The starting design was a 63-residue minibinder that laid two helices against a GrpB family protein from Paenibacillus.

Target sequence: MLGLTKGNVHIHNYDPYYVKFFHEEKAILTPILGERVIDIQHVGSTAIGIQAKPIVDIAVGLNDLGDISTFNDKRLREHQYYRLQVQLPDEVVYAKFSSLENLVKTHFLHVVAHNSEKWKALLIFRDQLRANPNLAQEYVELKQRLAVLYSNDELAYTAGKEAFVKKVIQDFRSNNS

Starting binder sequence: RDMSEPALLRDILSLKEAISIANRLKLDGTAKSKRDIKILEKLIKKLKREIAESIAYLKRKAQ

Here is the predicted structure of the unmutated complex.
Amino acid sequence: MLGLTKGNVHIHNYDPYYVKFFHEEKAILTPILGERVIDIQHVGSTAIGIQAKPIVDIAVGLNDLGDISTFNDKRLREHQYYRLQVQLPDEVVYAKFSSLENLVKTHFLHVVAHNSEKWKALLIFRDQLRANPNLAQEYVELKQRLAVLYSNDELAYTAGKEAFVKKVIQDFRSNNS
Amino acid sequence: RDMSEPALLRDILSLKEAISIANRLKLDGTAKSKRDIKILEKLIKKLKREIAESIAYLKRKAQ
């Protein structure tokens, strides 16, 4: 089952249908986002195949992030995608809502420049955990502990994961210089 | 209903999100956008009421 109310931390078993949900969404997005998109990738825990919040994370790679001005935001809203107000360096985030009554989100679009540091980090993390079952299990166990500790505090839950993610990426880069 | 400080923060962020979405939809002028705005206005009204209740509860508890 896909979707999570904002602020809630509920970790679900992996559902192999996440891959199908990604491909369905990519097919919808491709004609909407247009020719400036270089690549669209499934990222995050549902792309790794581990226990996670039931949300599909999608990386959208533009040749240049400034090309985001060519996106038809009205058409994106017609498909329930809304640009989030979060201010991030070198990244713009959209969320797909399945319910506006409860603000239930099903997908996140992470719009970044293709081959940027953000793009590489998303793929490195996915690929390292895909290739390393013990590392993936460490991440699952960390998330389980954080979900118990911070069941009503999404910000603390998110912050608790950041050190692990950063370490995985740094270790890869150090080993593959 | 959870009336803790973290839950209040969650509700405030949800309110800001709902208002932002509603404002963007006002630019579209379609029947669908008008229906979605009505849904969001109901949610905004509910969140404003619940936030006020949570603030009052937390003030009483702090006294």
């Amino acid at each position: 089952m896909l979707g999570l109310t904002k602020g809630n931390v509920h970790i679900h078993n992996y559902d192999p249908y996440y891959v199908k949900f990604f491909h369905e969404e990519k097919a919808i997005l491709t004609p909407i986002l247009g020719e400036r998109v270089i690549d669209i990738q499934h990222v995050g825990s549902t792309a790794i195949g581990i226990q996670a919040k039931p949300i599909v994370d999608i990386a959208v790679g533009l040749n240049d992030l400034g090309d985001i001005s060519t996106f038809n935001d009205k058409r994106l809203r017609e498909h329930q995608y809304y640009r989030l107000q979060v201010q991030l360096p070198d990244e713009v985030v959209y969320a797909k809502f399945s319910s506006l009554e409860n603000l239930v989100k099903t997908h996140f679009l992470h719009v970044v420049a293709h081959n940027s540091e953000k793009w590489k980090a998303l793929l490195i993390f996915r690929d390292q955990l895909r290739a390393n079952p013990n590392l993936a299990q460490e991440y699952v166990e960390l998330k389980q502990r954080l979900a118990v500790l911070y069941s009503n505090d999404e910000l603390a839950y998110t912050a608790g994961k950041e050190a692990f993610v950063k370490k995985v990426i740094q270790d890869f880069r150090s080993n593959n210089s | 209903r959870d009336m803790s400080e973290p839950a209040l923060l969650r509700d405030i962020l949800s309110l800001k999100e709902a208002i932002s979405i509603a404002n963007r939809l006002k630019l579209d002028g379609t029947a669908k956008s008008k229906r979605d705005i009505k849904i969001l206005e109901k949610l905004i009204k509910k969140l404003k009421r619940e936030i006020a209740e949570s603030i009052a509860y937390l003030k009483r508890k702090a006294q």

In the binder's first helix, Ile21 and Leu25 covered a hydrophobic patch formed by target Tyr82, Phe97 and Leu100. On either side, binder Glu17 made salt bridges with target Lys6 and Lys105, and binder Asp28 with target Arg77. From the second helix, Asp36, Ile39, Leu40 and Leu43 lined the target stretch from Leu100 to Leu103. All structures, and every judgement of stronger, weaker or unchanged binding, were computed rather than measured.

The first step, K16D, reversed the charge of a first-helix lysine that only grazed target Gln85. The variant was predicted to bind far less strongly than the starting design, which remained the running best. It could not be placed reliably on the target. An aspartate may have weakened the helix or repelled the binder's own Glu17, but so marginal a contact does not explain the loss.

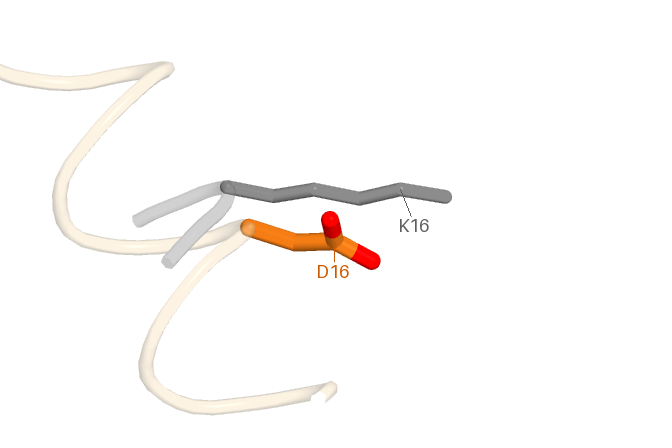
K16D is shown with the old side chain gray and the new one orange; target residues, blue in close-ups, are too distant to be drawn here. Each close-up shows one of several predicted models, with close polar atoms joined by dashes; the text goes by what most predictions agree on, which may be fewer bonds.

L9T put a small polar residue in place of a first-helix leucine that had no steady target contact. With this change, the binder was predicted to bind far better, and it became the running best. Thr9 merely brushed target Leu155, while binder Pro6 now rested against target Asp153. The smaller side chain may have let this end of the helix settle closer.

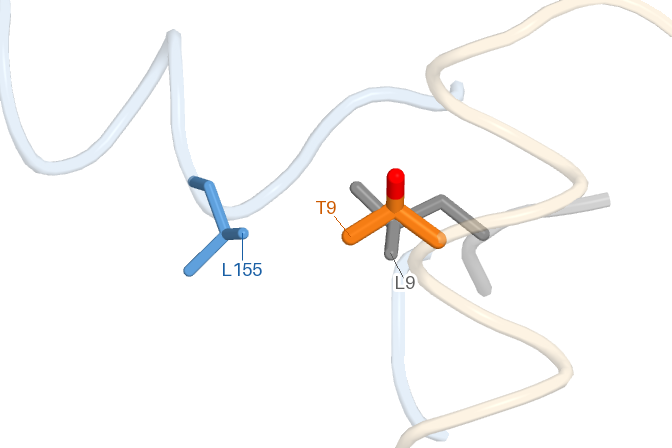
L9T is shown beside target Leu155.

I21W+L43V enlarged binder Ile21, which sat among target Tyr82, Phe97 and Leu100, and shortened binder Leu43, which met target Leu103. The computed verdict was a large impairment, and the pair was dropped. No dependable pose emerged. Tryptophan probably overfilled the hydrophobic patch, although valine could also have cost packing, and the two effects were not separated.

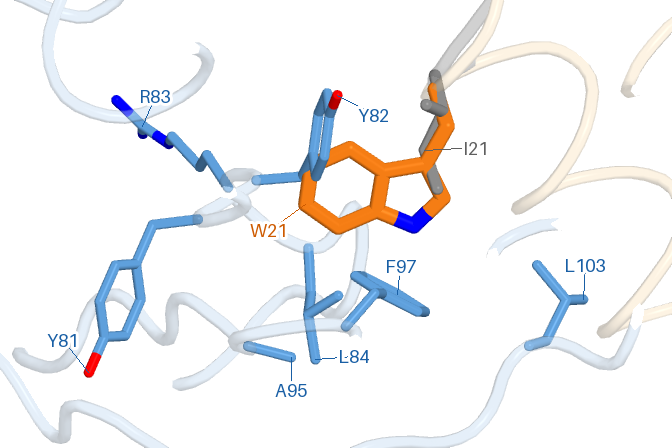
I21W is laid onto the earlier design's pose, among target residues including Tyr82, Leu84 and Phe97.

L43Y alone put an aromatic ring where the second-helix leucine touched target Leu103. The complex was predicted to be less stable, so leucine stayed. Tyr43 reached target Glu101 and Asn102 as well as Leu103, but binder Ile21 lost target Leu100, and binder Arg10 lost its hydrogen bond to the backbone of target Asn152. The ring apparently won local contact by shifting the rest of the binder.

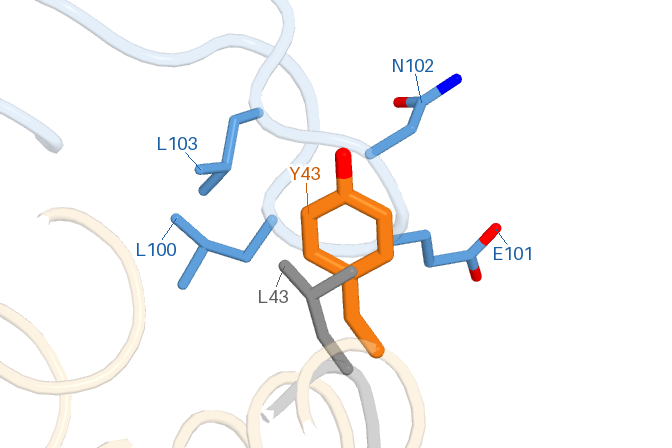
L43Y is shown with target Leu100, Glu101, Asn102 and Leu103.

E17Q neutralized the binder glutamate that, in the running best, lay against target Phe97 and paired with target Lys105. Predicted binding was far weaker, and the change was set aside. The variant had no well-defined position on the target. Glutamine keeps nearly the same shape and can still form hydrogen bonds, so the negative charge was probably what mattered.

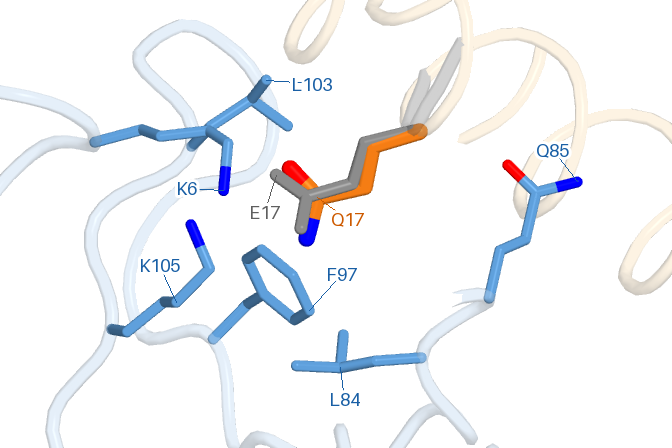
E17Q is laid onto the earlier design's pose, near target Lys6, Phe97 and Lys105.

E17I+L43F made that same partner of target Phe97 and Lys105 hydrophobic and enlarged the leucine facing target Leu103. The resulting binder was expected to bind far worse and was not kept. It adopted a different pose, with Ile17 on target Tyr82, Leu84, Ala95 and Phe97, and Phe43 on target Leu84, Gln85 and Val86. The salt bridge may have helped set the original register, though either change could have driven the move.

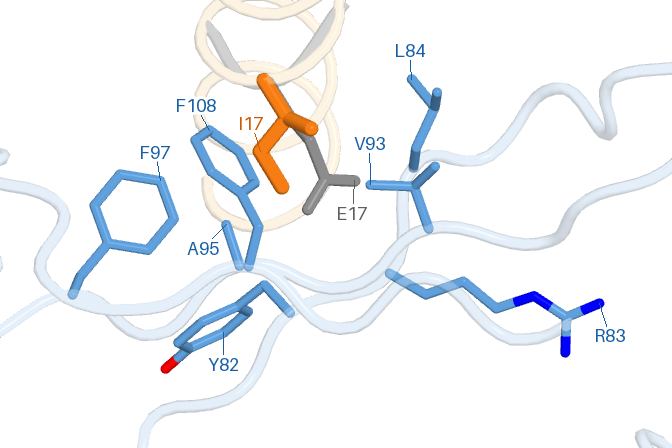
E17I is shown near target Tyr82, Leu84, Ala95 and Phe97, with the old binder laid onto the new pose.

E17R+L25M reversed the charge opposite target Lys105 and replaced the first-helix leucine lying on target Tyr82. The prediction was a severe impairment, leaving the running best in place. Met25 still met Tyr82, but Arg17 brought a positive charge close to Lys105, and binder Ile21 slipped off target Leu100. Repulsion in place of a salt bridge seemed the likelier cause, although methionine was not tested alone.

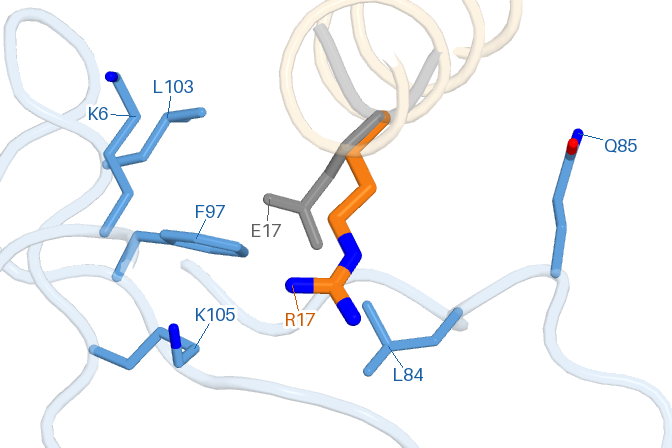
E17R is shown with target Lys6, Phe97 and Lys105 among its neighbours.

I39L+L43H altered the second helix, where Ile39 touched target Leu100 and Glu101 and Leu43 touched target Leu103. The modelled complex was far less stable, and both changes were discarded. Leu39 kept only Glu101, while His43 retained Leu103 and hydrogen-bonded to the Glu101 backbone. Farther away, binder Arg10 gained a salt bridge with target Asp153, but binder Pro6 left that aspartate and binder Glu17 left target Phe97. The new polar bonds apparently did not repay the disturbed packing.

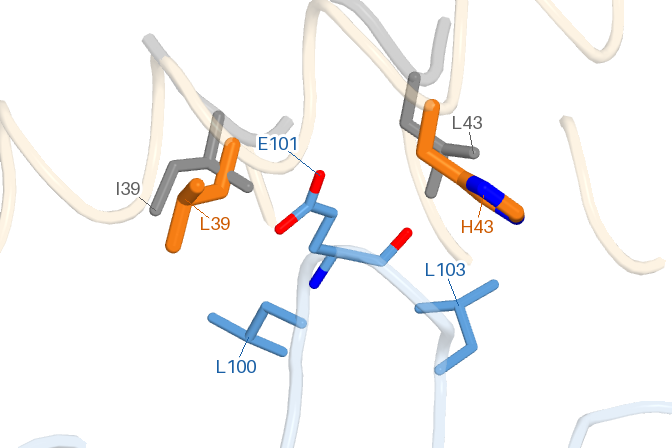
I39L+L43H is shown against target Leu100, Glu101 and Leu103.

R24Y+L40I involved both helices. Binder Arg24 had lain against target Arg77 and Arg83, hydrogen-bonding to the latter's backbone, and binder Leu40 had rested on target Leu100. This variant was computed to bind much less strongly than the running best and went no further. No convincing complex was obtained. A rigid tyrosine might have missed the backbone bond, or the beta-branched isoleucine might have fitted poorly.

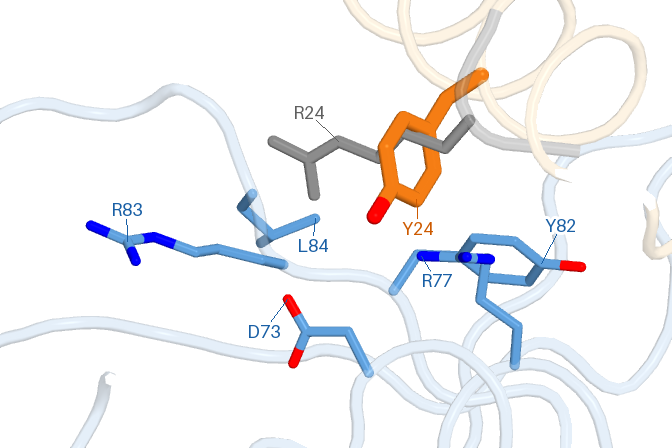
R24Y is laid onto the earlier design's pose, near target Arg77, Tyr82 and Arg83.

S20Y+D28Q enlarged the first-helix serine beside target Gln85 and neutralized the aspartate that touched target Lys74 and paired with target Arg77. With both in place, the binder was predicted to bind far worse, so neither was retained. Its placement was uncertain. Crowding by the tyrosine and loss of the salt bridge were both plausible causes.

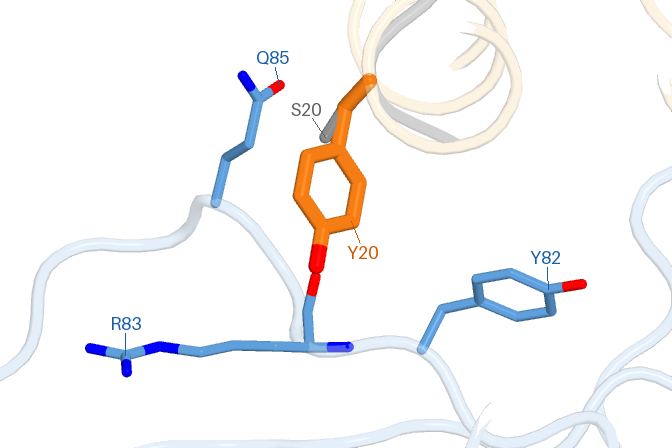
S20Y is laid onto the earlier design's pose, beside target Tyr82, Arg83 and Gln85.

P6R replaced the proline near the start of the first helix, which leaned on target Asp153. The computed verdict was essentially no change, and proline stayed. Arg6 also lay against Asp153, without forming a salt bridge, while binder Arg10 lost its bond to the backbone of target Asn152. This peripheral site seemed able to take quite different side chains.

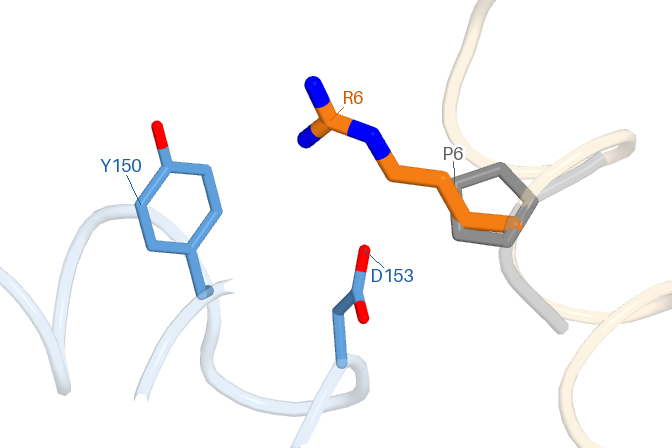
P6R is shown with target Tyr150 and Asp153.

L13W+R24Q changed a first-helix leucine touching target Lys6, along with the arginine lying against target Arg77 and Arg83. The complex was predicted to be more stable, and this variant, still carrying L9T, became the running best. Trp13 only skimmed target Leu155. Gln24 kept the Arg83 backbone bond and packed against target Arg77 and Tyr82, while binder Ser20 gained a hydrogen bond to target Gln85. Glutamine plausibly preserved the useful bond while removing a positive charge beside Arg77, but the gain could be assigned only to the pair.

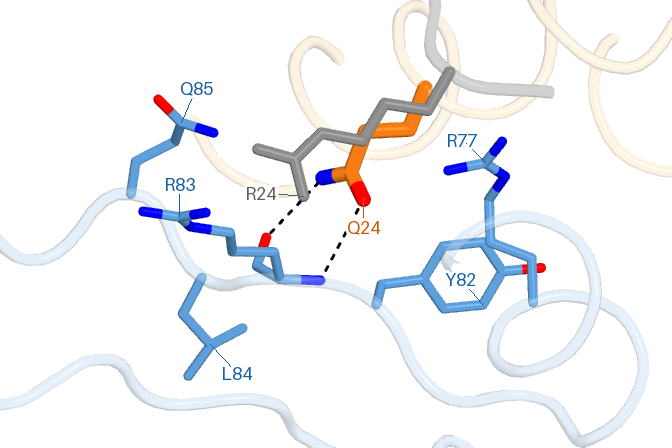
R24Q is shown among target residues including Arg77, Tyr82, Arg83 and Gln85.

D2N+I39F neutralized a binder loop residue that scarcely reached target Asn152 and enlarged the isoleucine on target Leu100 and Glu101. The variant was predicted to bind less strongly than the new running best and was dropped. Asn2 remained just as marginal, whereas Phe39 made no lasting target contact. The lost second-helix packing was therefore the more likely cause.

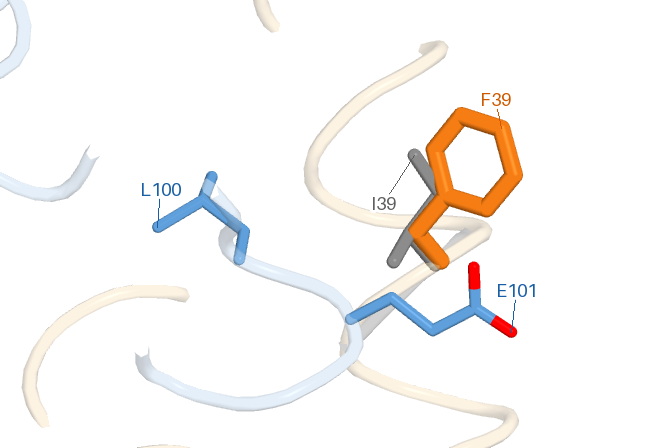
I39F is shown beside target Leu100 and Glu101.

A7S added a hydroxyl to a first-helix alanine with no consistent target contact. The binder was expected to bind about equally well, and alanine was retained. Ser7 made only glancing contact with target Asn152, presumably too little to matter.

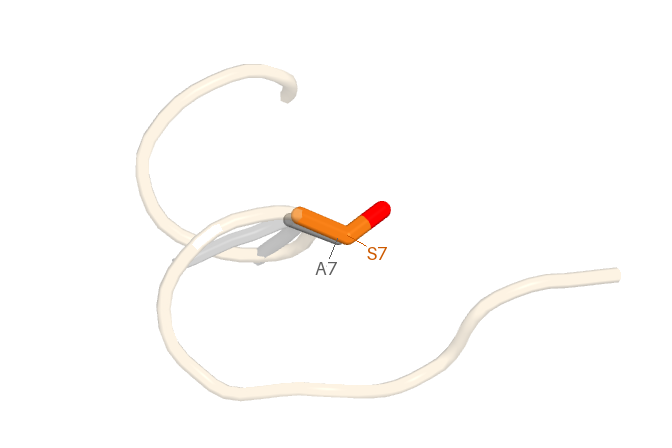
A7S is shown with no target residue close enough to be drawn.

D36N removed the charge from the second-helix aspartate resting on target Leu100. The prediction was no appreciable change, so the running best stood. Asn36 kept that contact; binder Arg10 picked up target Lys6, and binder Ser20 lost its hydrogen bond to target Gln85. Unlike binder Glu17, this acid had no salt bridge with the target, which may explain why an amide served equally well.

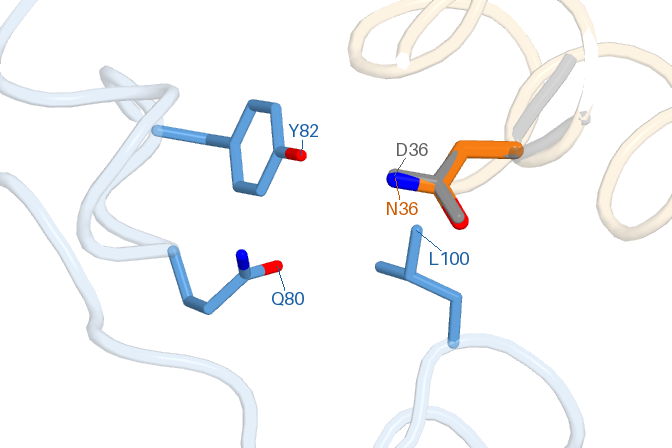
D36N is shown with target Gln80, Tyr82 and Leu100.

L25I+L43F exchanged the binder leucines facing target Tyr82 and Leu103, respectively. The modelled complex was less stable, and both leucines were kept. Ile25 still touched Tyr82, and Phe43 spread over target Glu101, Asn102 and Leu103, but binder Gln24 lost Tyr82 and binder Ser20 lost its bond to target Gln85. The resemblance to L43Y suggested that a ring here unsettled the first helix, though isoleucine may have contributed.

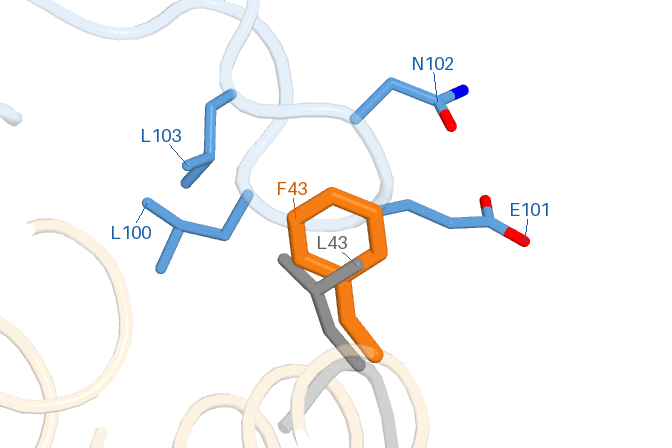
L43F is shown against target Leu100, Glu101, Asn102 and Leu103.

L40E put a carboxylate where the second-helix leucine met target Leu100. Computed binding was far weaker than for the running best, and the change was rejected. No reliable bound arrangement was found. Burying a charge against a hydrophobic side chain means stripping away its water without supplying a partner, and that probably accounted for the loss.

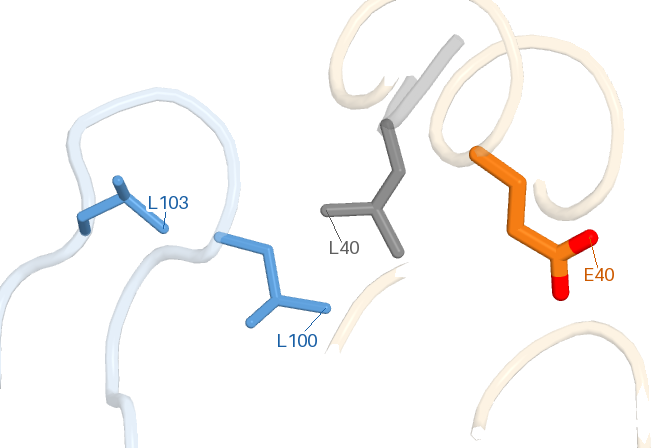
L40E is shown near target Leu100 and Leu103.

K32M replaced a second-helix lysine that by now only brushed target Gln80. With methionine there, the binder was predicted to bind far worse, so lysine stayed. The variant could not be positioned with confidence. Lys32 had hydrogen-bonded to Gln80 in the starting design, so its charged tip may have mattered, but the contacts did not explain so large an effect.

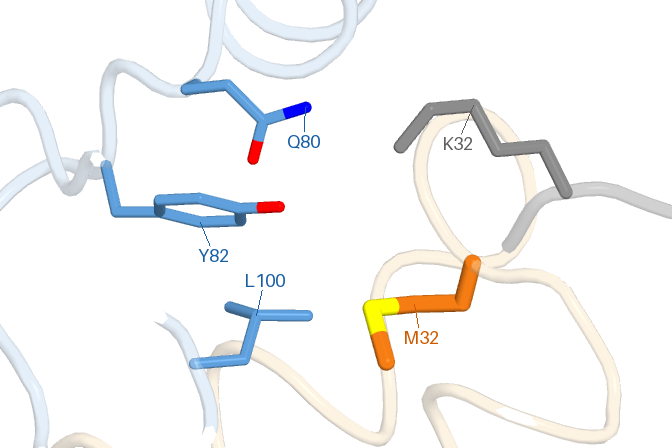
K32M is shown with target Gln80, Tyr82 and Leu100.

The best design overall was L9T+L13W+R24Q, which had a confidently modelled interface and was predicted to bind far better than the start.

Final binder sequence: RDMSEPALTRDIWSLKEAISIANQLKLDGTAKSKRDIKILEKLIKKLKREIAESIAYLKRKAQ

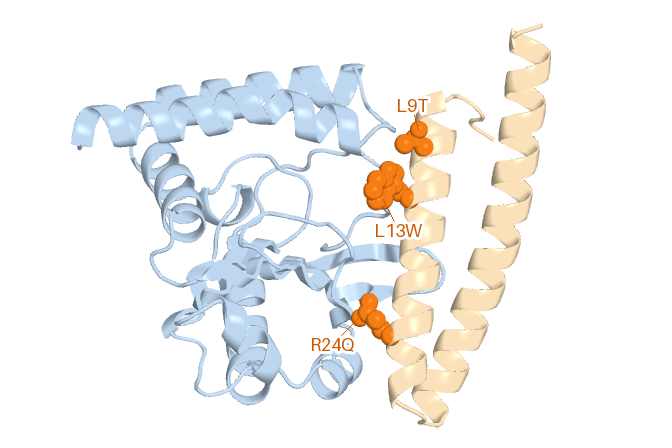
The final complex is shown with the target pale blue, the binder pale orange and the side chains that differ from the start as orange spheres.

Taken together, the predictions favored a binder with moderately sized aliphatic side chains at its centre: Ile21 and Leu25 over the patch of target Tyr82, Phe97 and Leu100, and Ile39, Leu40 and Leu43 along target Leu100 to Leu103. Glutamate at binder position 40 and tyrosine at 43 each lowered predicted binding alone, and rings at 21, 39 or 43 also fared poorly in combinations, even when they added contacts.

Around that centre, the predictions favored a negative charge at binder position 17, facing target Lys105; every variant without it fell far behind. The best design also paired Asp28 with target Arg77, and used Arg10, a small Ser20 and a neutral Gln24 to hydrogen-bond with the target's Asn152 backbone, Gln85 and Arg83 backbone, respectively, though these roles were not tested singly. At the binder's edge, threonine was strongly preferred to leucine at position 9, Trp13 was favored in company with Gln24, and positions 6, 7 and 36 tolerated the changes tried. Sparse contact did not guarantee such freedom, however: the predictions favored keeping binder Lys16 and Lys32, although both hardly reached the target.